Researcher: This site on a DUF7662 domain-containing protein from Chloroflexota mixes oily and aromatic side chains with polar groups. A binder has to cover the former while compensating the latter for any water it displaces. Ours is a 94-residue minibinder.

The target sequence is: MLMAKYRPLAKFLEDSARTEGTVILSFAQIEDVTGTALPASARAYRSWWGNDSYHVQAVAWRAAGWRVFKVDMGRQVVTFIRAS

The starting design is: SVPEDIEELLKVVKEYNPNVSEELVEKLHIGADLFLESVKENEELSKLFREAFKKMVKKGKLDEAFKLVVKAQGVEEEEDIKKFLKKALKEANN

Folding the sequences together gives this model.
């Protein structure tokens, strides 16, 4: 359901953990990975990208062992770092 | 469509709660958008959510509307989501 939508992103990040401590993805690249458009709120609000436990997308990347380090809303680019 | 449904929900929030903080509006927007996008192919679930949300908001129960958004994201199965939303709508009517 909601978790299933972001499972491909979680898998991408899990696979990246073998070789990367930092992953930089554009919003468009995230849409390519998930196979679906991001909600409009992802482009409207910086807090959409927060590591909050009540955001299903954040639950997904945190379960993969990653967290958002920063987001550039103007360039539509997200920097993930491995959670220690 | 989900963008039109979101616009309607946010209009109701601001109309019935003119002093609502921008921070709370943002949280409600994000959560409603996440849920409605996930169920956009299931009109019944979309409608149940929108009705419960609007009723809570029209009664000034923004904290309950936020809890609705948060709890809806935690339910993994459509049957369980349907039961949850029906219960939420009944409680919103009280």
């Amino acid at each position: 359901m909601l978790m299933a939508k972001y499972r491909p992103l979680a898998k991408f990040l899990e696979d990246s953990a073998r070789t990367e401590g930092t992953v930089i993805l554009s919003f468009a690249q995230i849409e390519d990975v998930t196979g679906t458009a991001l909600p409009a709120s992802a482009r409207a609000y910086r807090s959409w990208w927060g590591n909050d436990s009540y955001h299903v997308q954040a639950v997904a990347w945190r379960a993969a062992g990653w967290r958002v380090f920063k987001v550039d809303m103007g360039r539509q680019v997200v920097t993930f770092i491995r959670a220690s | 469509s989900v963008p039109e449904d979101i616009e309607e929900l946010l209009k109701v929030v601001k109309e019935y709660n003119p002093n609502v903080s921008e921070e709370l509006v943002e949280k409600l927007h994000i959560g409603a958008d996440l849920f409605l996008e996930s169920v956009k192919e299931n009109e019944e679930l979309s409608k149940l959510f929108r009705e419960a949300f609007k009723k809570m908001v029209k009664k000034g129960k923004l904290d309950e509307a936020f809890k609705l958004v948060v709890k809806a994201q935690g339910v993994e199965e459509e049957e369980d989501i349907k039961k949850f939303l029906k219960k939420a709508l009944k409680e919103a009517n009280n």

Modeller: The structures here are computed, so every effect on binding is a prediction rather than a measurement. The starting design, our current lead, has no reliable placement on the target.

Researcher: Does methionine in place of the binder's Ile30 improve binding?

Modeller: No, predicted binding declines. The position is in helix 2, but neither design docks convincingly, so contacts cannot explain the loss.

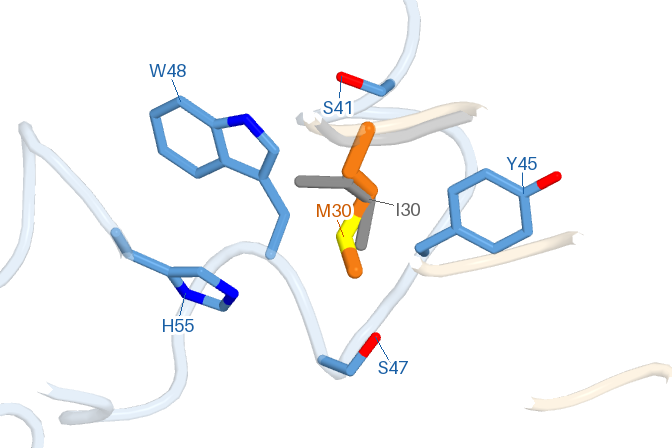
Methionine (orange) in place of Ile30 (gray), with target residues in blue, including Tyr45, Trp48 and His55. Each close-up shows one of several predicted models, with close polar atoms joined by dashes; some don't hold up in repeat predictions, and the text doesn't count them.

Researcher: Is binding worse or better with lysine in place of Ser46?

Modeller: Most likely neither, by prediction. This helix 3 mutation leaves the placement unresolved, and the current lead stays.

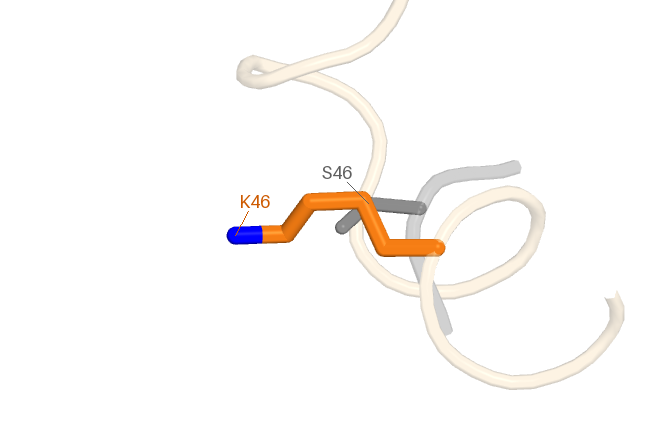
Lysine in place of Ser46, with no target residue close enough to draw.

Researcher: Any penalty from arginine in place of Glu26 with phenylalanine in place of Leu34?

Modeller: Yes, a predicted penalty. Both sit in helix 2, and with no dependable interface and the mutations made together, neither can be singled out.

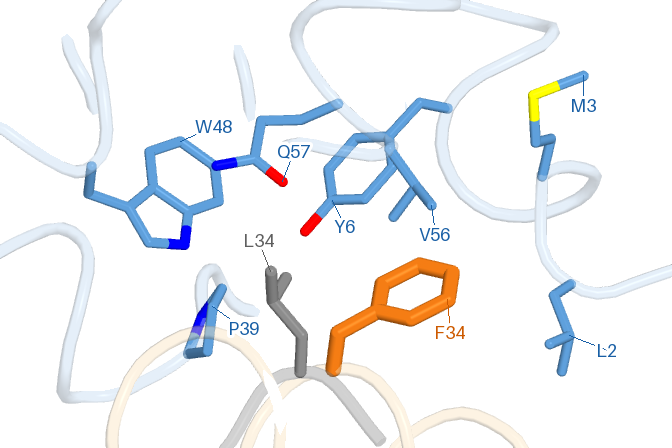
Phenylalanine in place of Leu34, near target Tyr6, Pro39 and Trp48.

Researcher: Can histidine in place of Lys27 out-bind the current lead?

Modeller: Yes, it is predicted to, and His27 is carried forward. The binder now takes a defined position, with helix 2 against the target. His27 itself only grazes target His55, which hardly explains the gain; removing a long, positively charged side chain may contribute.

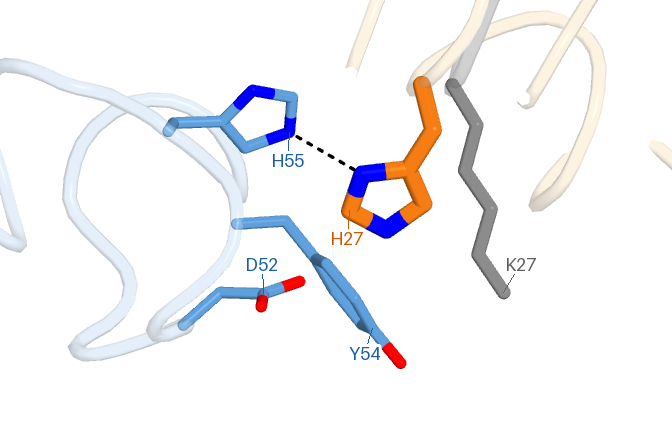
Histidine in place of Lys27, near target Asp52, Tyr54 and His55.

Researcher: How does glycine in place of both Leu10 and Asp33 compare with the current lead?

Modeller: It falls far short in predicted affinity and loses its defined placement. Asp33, in helix 2, lies against target Pro39 and Ser41, hydrogen bonding to the backbone of Ala40 and Ser41 and to the Ser41 side chain. Glycine has no side chain to do this. Leu10, in helix 1, makes no lasting target contact, but glycine tends to destabilize helices, so either mutation could matter.

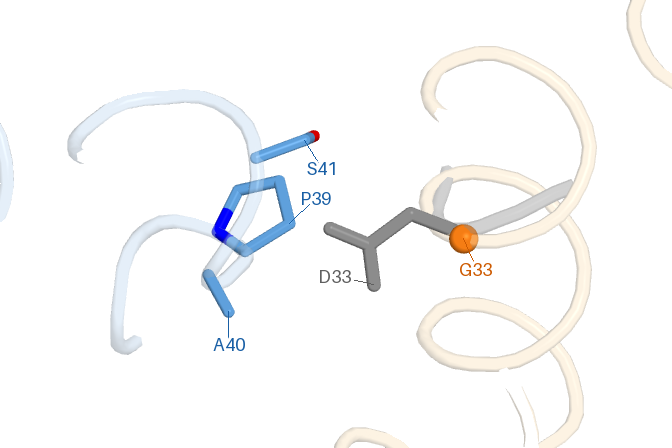
Glycine in place of Asp33, overlaid on the earlier design's pose beside target Pro39, Ala40 and Ser41.

Researcher: Does phenylalanine in place of Ile30, with glutamate in place of Asp33, improve binding?

Modeller: No, computed binding declines sharply, and the docking becomes uncertain. Ile30 nestles among target Tyr45, Trp48 and His55, where a phenyl ring may be too bulky. Glutamate keeps the charge of Asp33 but lengthens its reach. This variant cannot separate the two effects.

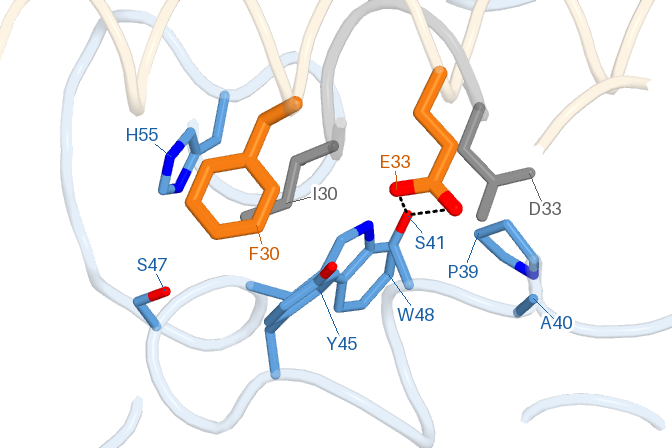
Phenylalanine in place of Ile30 and glutamate in place of Asp33, near target Ala40, Ser41, Tyr45 and Trp48.

Researcher: Is binding worse or better with tryptophan in place of Asp33?

Modeller: Much worse, the prediction suggests, with no settled binding mode. An indole cannot accept hydrogen bonds as a carboxylate does, so it probably forfeits those to target Ala40 and Ser41.

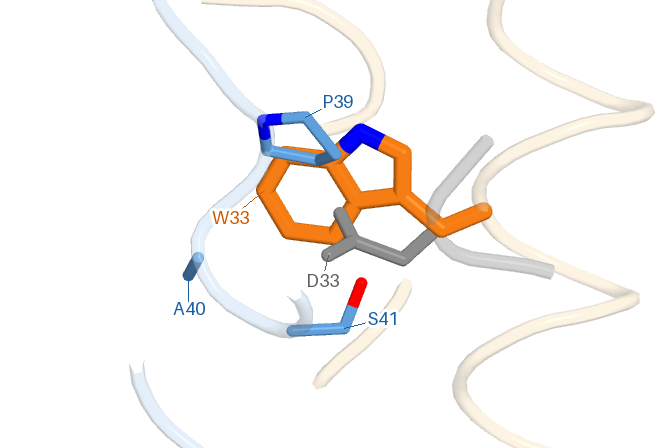
Tryptophan in place of Asp33, beside target Pro39, Ala40 and Ser41.

Researcher: Any penalty from leucine in place of Glu26?

Modeller: Yes, the modelled binding suffers. Glu26 rests against target Tyr45 and hydrogen bonds to Ser47, whereas the leucine variant cannot be placed reliably. Leucine has no polar tip, so the missing bond is a plausible cause.

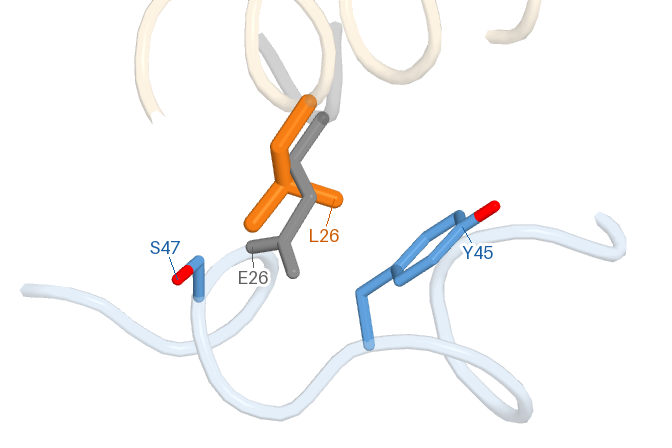
Leucine in place of Glu26, beside target Tyr45 and Ser47.

Researcher: Can phenylalanine in place of Gly74 out-bind the current lead?

Modeller: Yes, by prediction it can, and Phe74 joins His27 in the current lead. Gly74, in helix 4, has no consistent target contact, while the ring meets target Met3, Val56 and Val59. Burying that hydrophobic patch probably supplies the gain. Meanwhile, binder Gln73 trades a hydrogen bond to target His55 for one to the Tyr54 backbone, and binder Leu34 loses touch with target Val56.

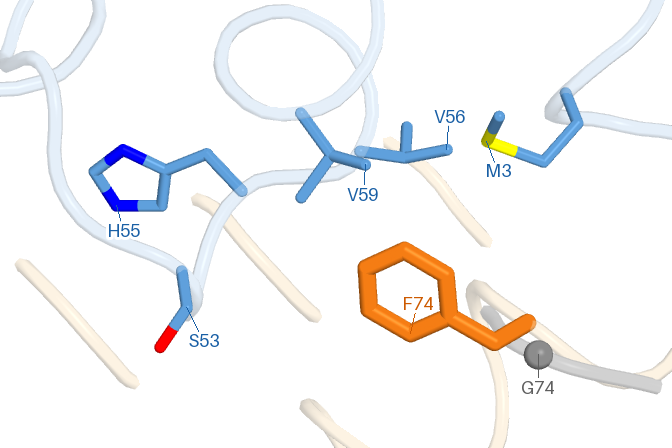
Phenylalanine in place of Gly74, near target Met3, Val56 and Val59.

Researcher: How does asparagine in place of Leu34 compare in affinity?

Modeller: It is predicted to match the current lead closely, and is not kept. Leucine's packing against target Tyr6, Pro39 and Trp48 gives way to hydrogen bonds with Trp48 and Gln57. The polar contacts seem to repay roughly what the lost packing costs.

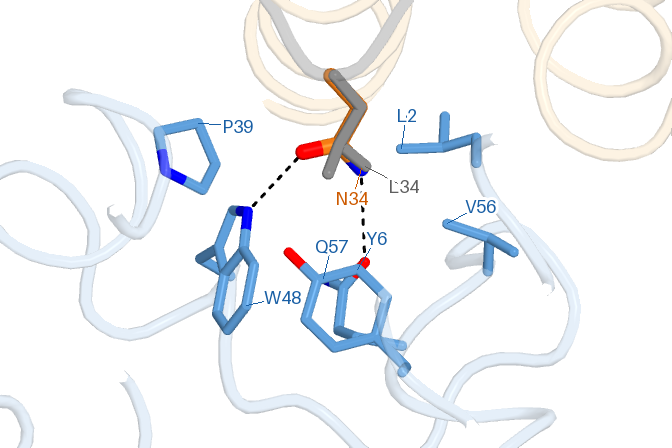
Asparagine in place of Leu34, near target Tyr6, Pro39, Trp48 and Gln57.

Researcher: Does asparagine in place of Gln73 improve binding?

Modeller: No, it is expected to weaken. From helix 4, Gln73 touches target Leu2 and Val56 and hydrogen bonds to the backbone of Tyr54 and Val56. Asparagine keeps only the Leu2 contact, presumably because its amide, one carbon shorter, cannot reach. Binder Phe74 also gains contact with target Tyr54, while binder Ile30 loses target His55.

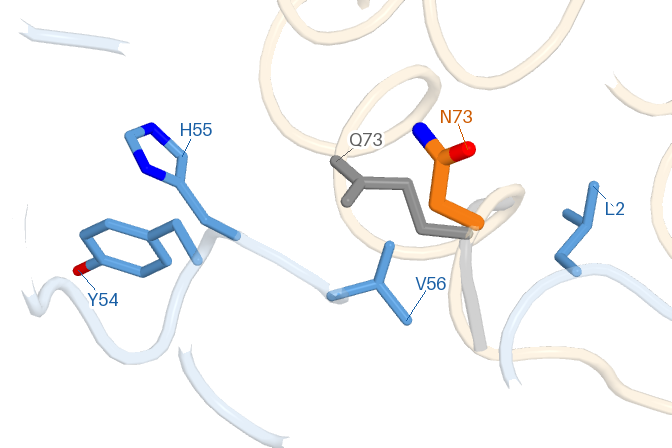
Asparagine in place of Gln73, near target Leu2, Tyr54 and Val56.

Researcher: Is binding worse or better with leucine in place of Gln73?

Modeller: Most likely far worse, as modelled. Again only the contact with target Leu2 survives, with the same shifts at binder Phe74 and Ile30. Both variants point to the value of glutamine's backbone bonds. The contacts do not explain why leucine fares worse than asparagine.

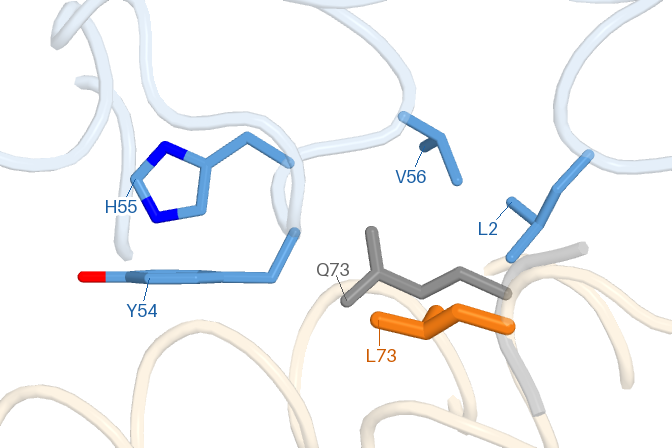
Leucine in place of Gln73, near target Leu2, Tyr54 and Val56.

Researcher: Any penalty from glutamine in place of Glu26 with glutamate in place of Asp33?

Modeller: None; it brings a large predicted bonus, and both are carried forward. Gln26 preserves the contact with target Tyr45 and the hydrogen bond to Ser47 while shedding a charge. Glu33 retains the hydrogen bonds to target Ala40 and Ser41, and its packing moves from Ser41 to Pro39 and Ala40. Binder His27 now hydrogen bonds to target His55, though binder Leu34 loses target Trp48.

Helix 2 may sit more comfortably, but neither mutation can take the credit alone. Glutamate also appears in the much weaker Phe30 variant, which casts suspicion on that phenylalanine, although the surrounding sequence differs.

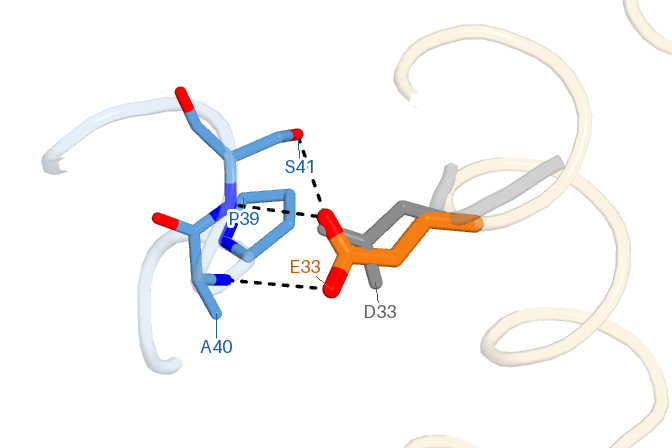
Glutamate in place of Asp33, beside target Pro39, Ala40 and Ser41.

Researcher: Can glutamate in place of Lys47 out-bind the current lead?

Modeller: No, the prediction is a tie, so lysine stays. Neither side chain at this helix 3 position engages the target consistently, which probably explains why reversing the charge matters so little.

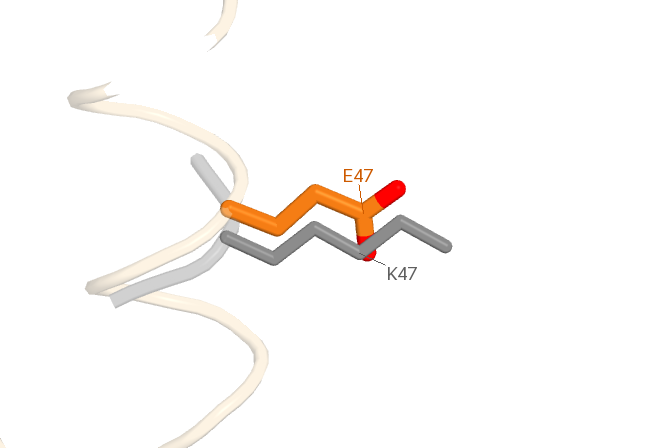
Glutamate in place of Lys47, with no target residue close enough to draw.

Researcher: How does proline in place of Leu34, with aspartate in place of Ser38, compare?

Modeller: Its computed affinity falls far below the current lead's. Position 34 exchanges target Tyr6 for Leu2. Ser38 touches target Leu2, and aspartate adds Met1, while binder Glu33 loses its packing against target Ala40. Proline may distort helix 2, and aspartate puts a charge beside oily side chains; either could be responsible.

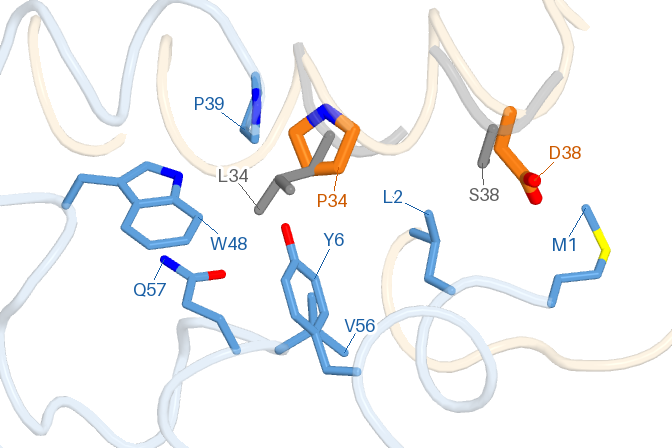
Proline in place of Leu34 and aspartate in place of Ser38, near target Met1, Leu2 and Tyr6.

Researcher: Does isoleucine in place of Ser38 improve binding?

Modeller: No, predicted binding drops. Isoleucine keeps the contact with target Leu2 and adds Met1, so the contacts do not account for the loss. A small side chain may simply fit better here.

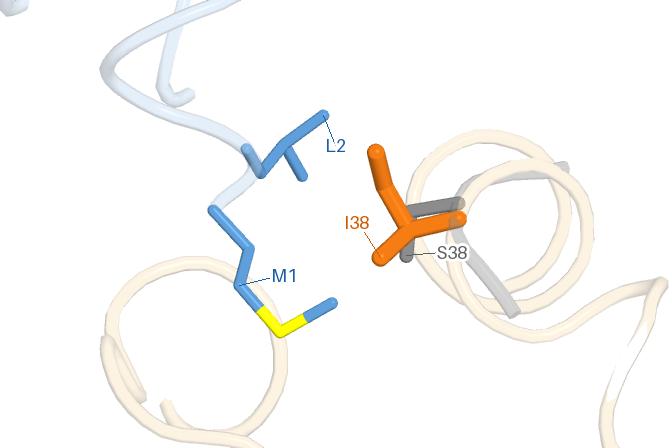
Isoleucine in place of Ser38, beside target Met1 and Leu2.

Researcher: Is binding worse or better with methionine in place of Glu33?

Modeller: Far worse, by prediction, and the binder no longer docks in a trustworthy way. Methionine is similarly long but lacks the carboxylate that bonds to target Ala40 and Ser41. As with tryptophan, the likely problem is the loss of good hydrogen bond acceptors.

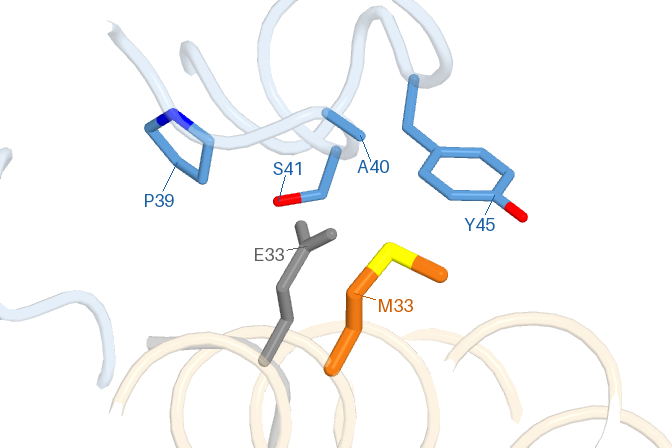
Methionine in place of Glu33, near target Pro39, Ala40, Ser41 and Tyr45.

Researcher: Which design comes out best overall?

Modeller: The one carrying Gln26, His27, Glu33 and Phe74. It is predicted to bind far better than the starting design, with a confidently modelled interface.

Its sequence is: SVPEDIEELLKVVKEYNPNVSEELVQHLHIGAELFLESVKENEELSKLFREAFKKMVKKGKLDEAFKLVVKAQFVEEEEDIKKFLKKALKEANN

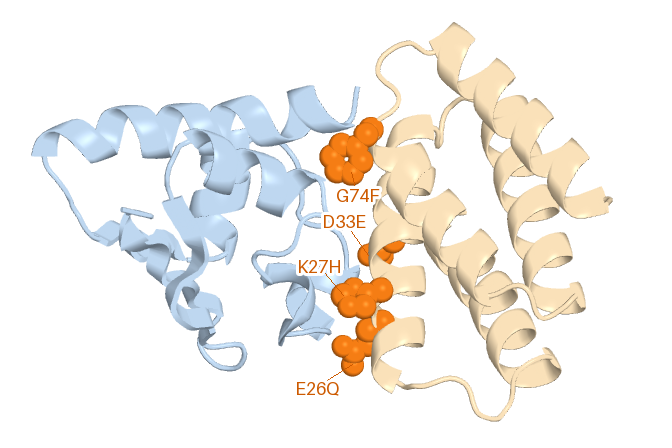
The whole final complex, with the target pale blue, the binder pale orange and side chains that differ from the start as orange spheres.

Researcher: What does this target want from a binder?

Modeller: The predictions favor hydrophobic packing flanked by hydrogen bonds to the target's backbone, delivered mainly by helices 2 and 4. On helix 2, they favor a carboxylate at position 33 for target Ala40 and Ser41, and isoleucine at 30 against Tyr45, Trp48 and His55. Position 26 suits a polar side chain that bonds to target Ser47, with Gln26 and Glu33 the best pairing tried. Histidine at 27 bonds to target His55, and the unvaried His29 to target Tyr45.

On helix 4, they favor glutamine at 73, long enough to reach the backbone of target Tyr54 and Val56, and phenylalanine at 74 to cover Met3, Val56 and Val59. Binder Phe66 and Val70 also meet target Tyr54, and binder Glu76 and Ile81 meet target Met1, though no variant tests them.

Binder position 34 tolerates leucine or asparagine, and the mutations tried at 46 and 47 make little difference. The predictions argue against nonpolar replacements at 26, 33 and 73, longer or bulkier side chains at 30 and 38, and, less certainly, glycine or proline within helix 2.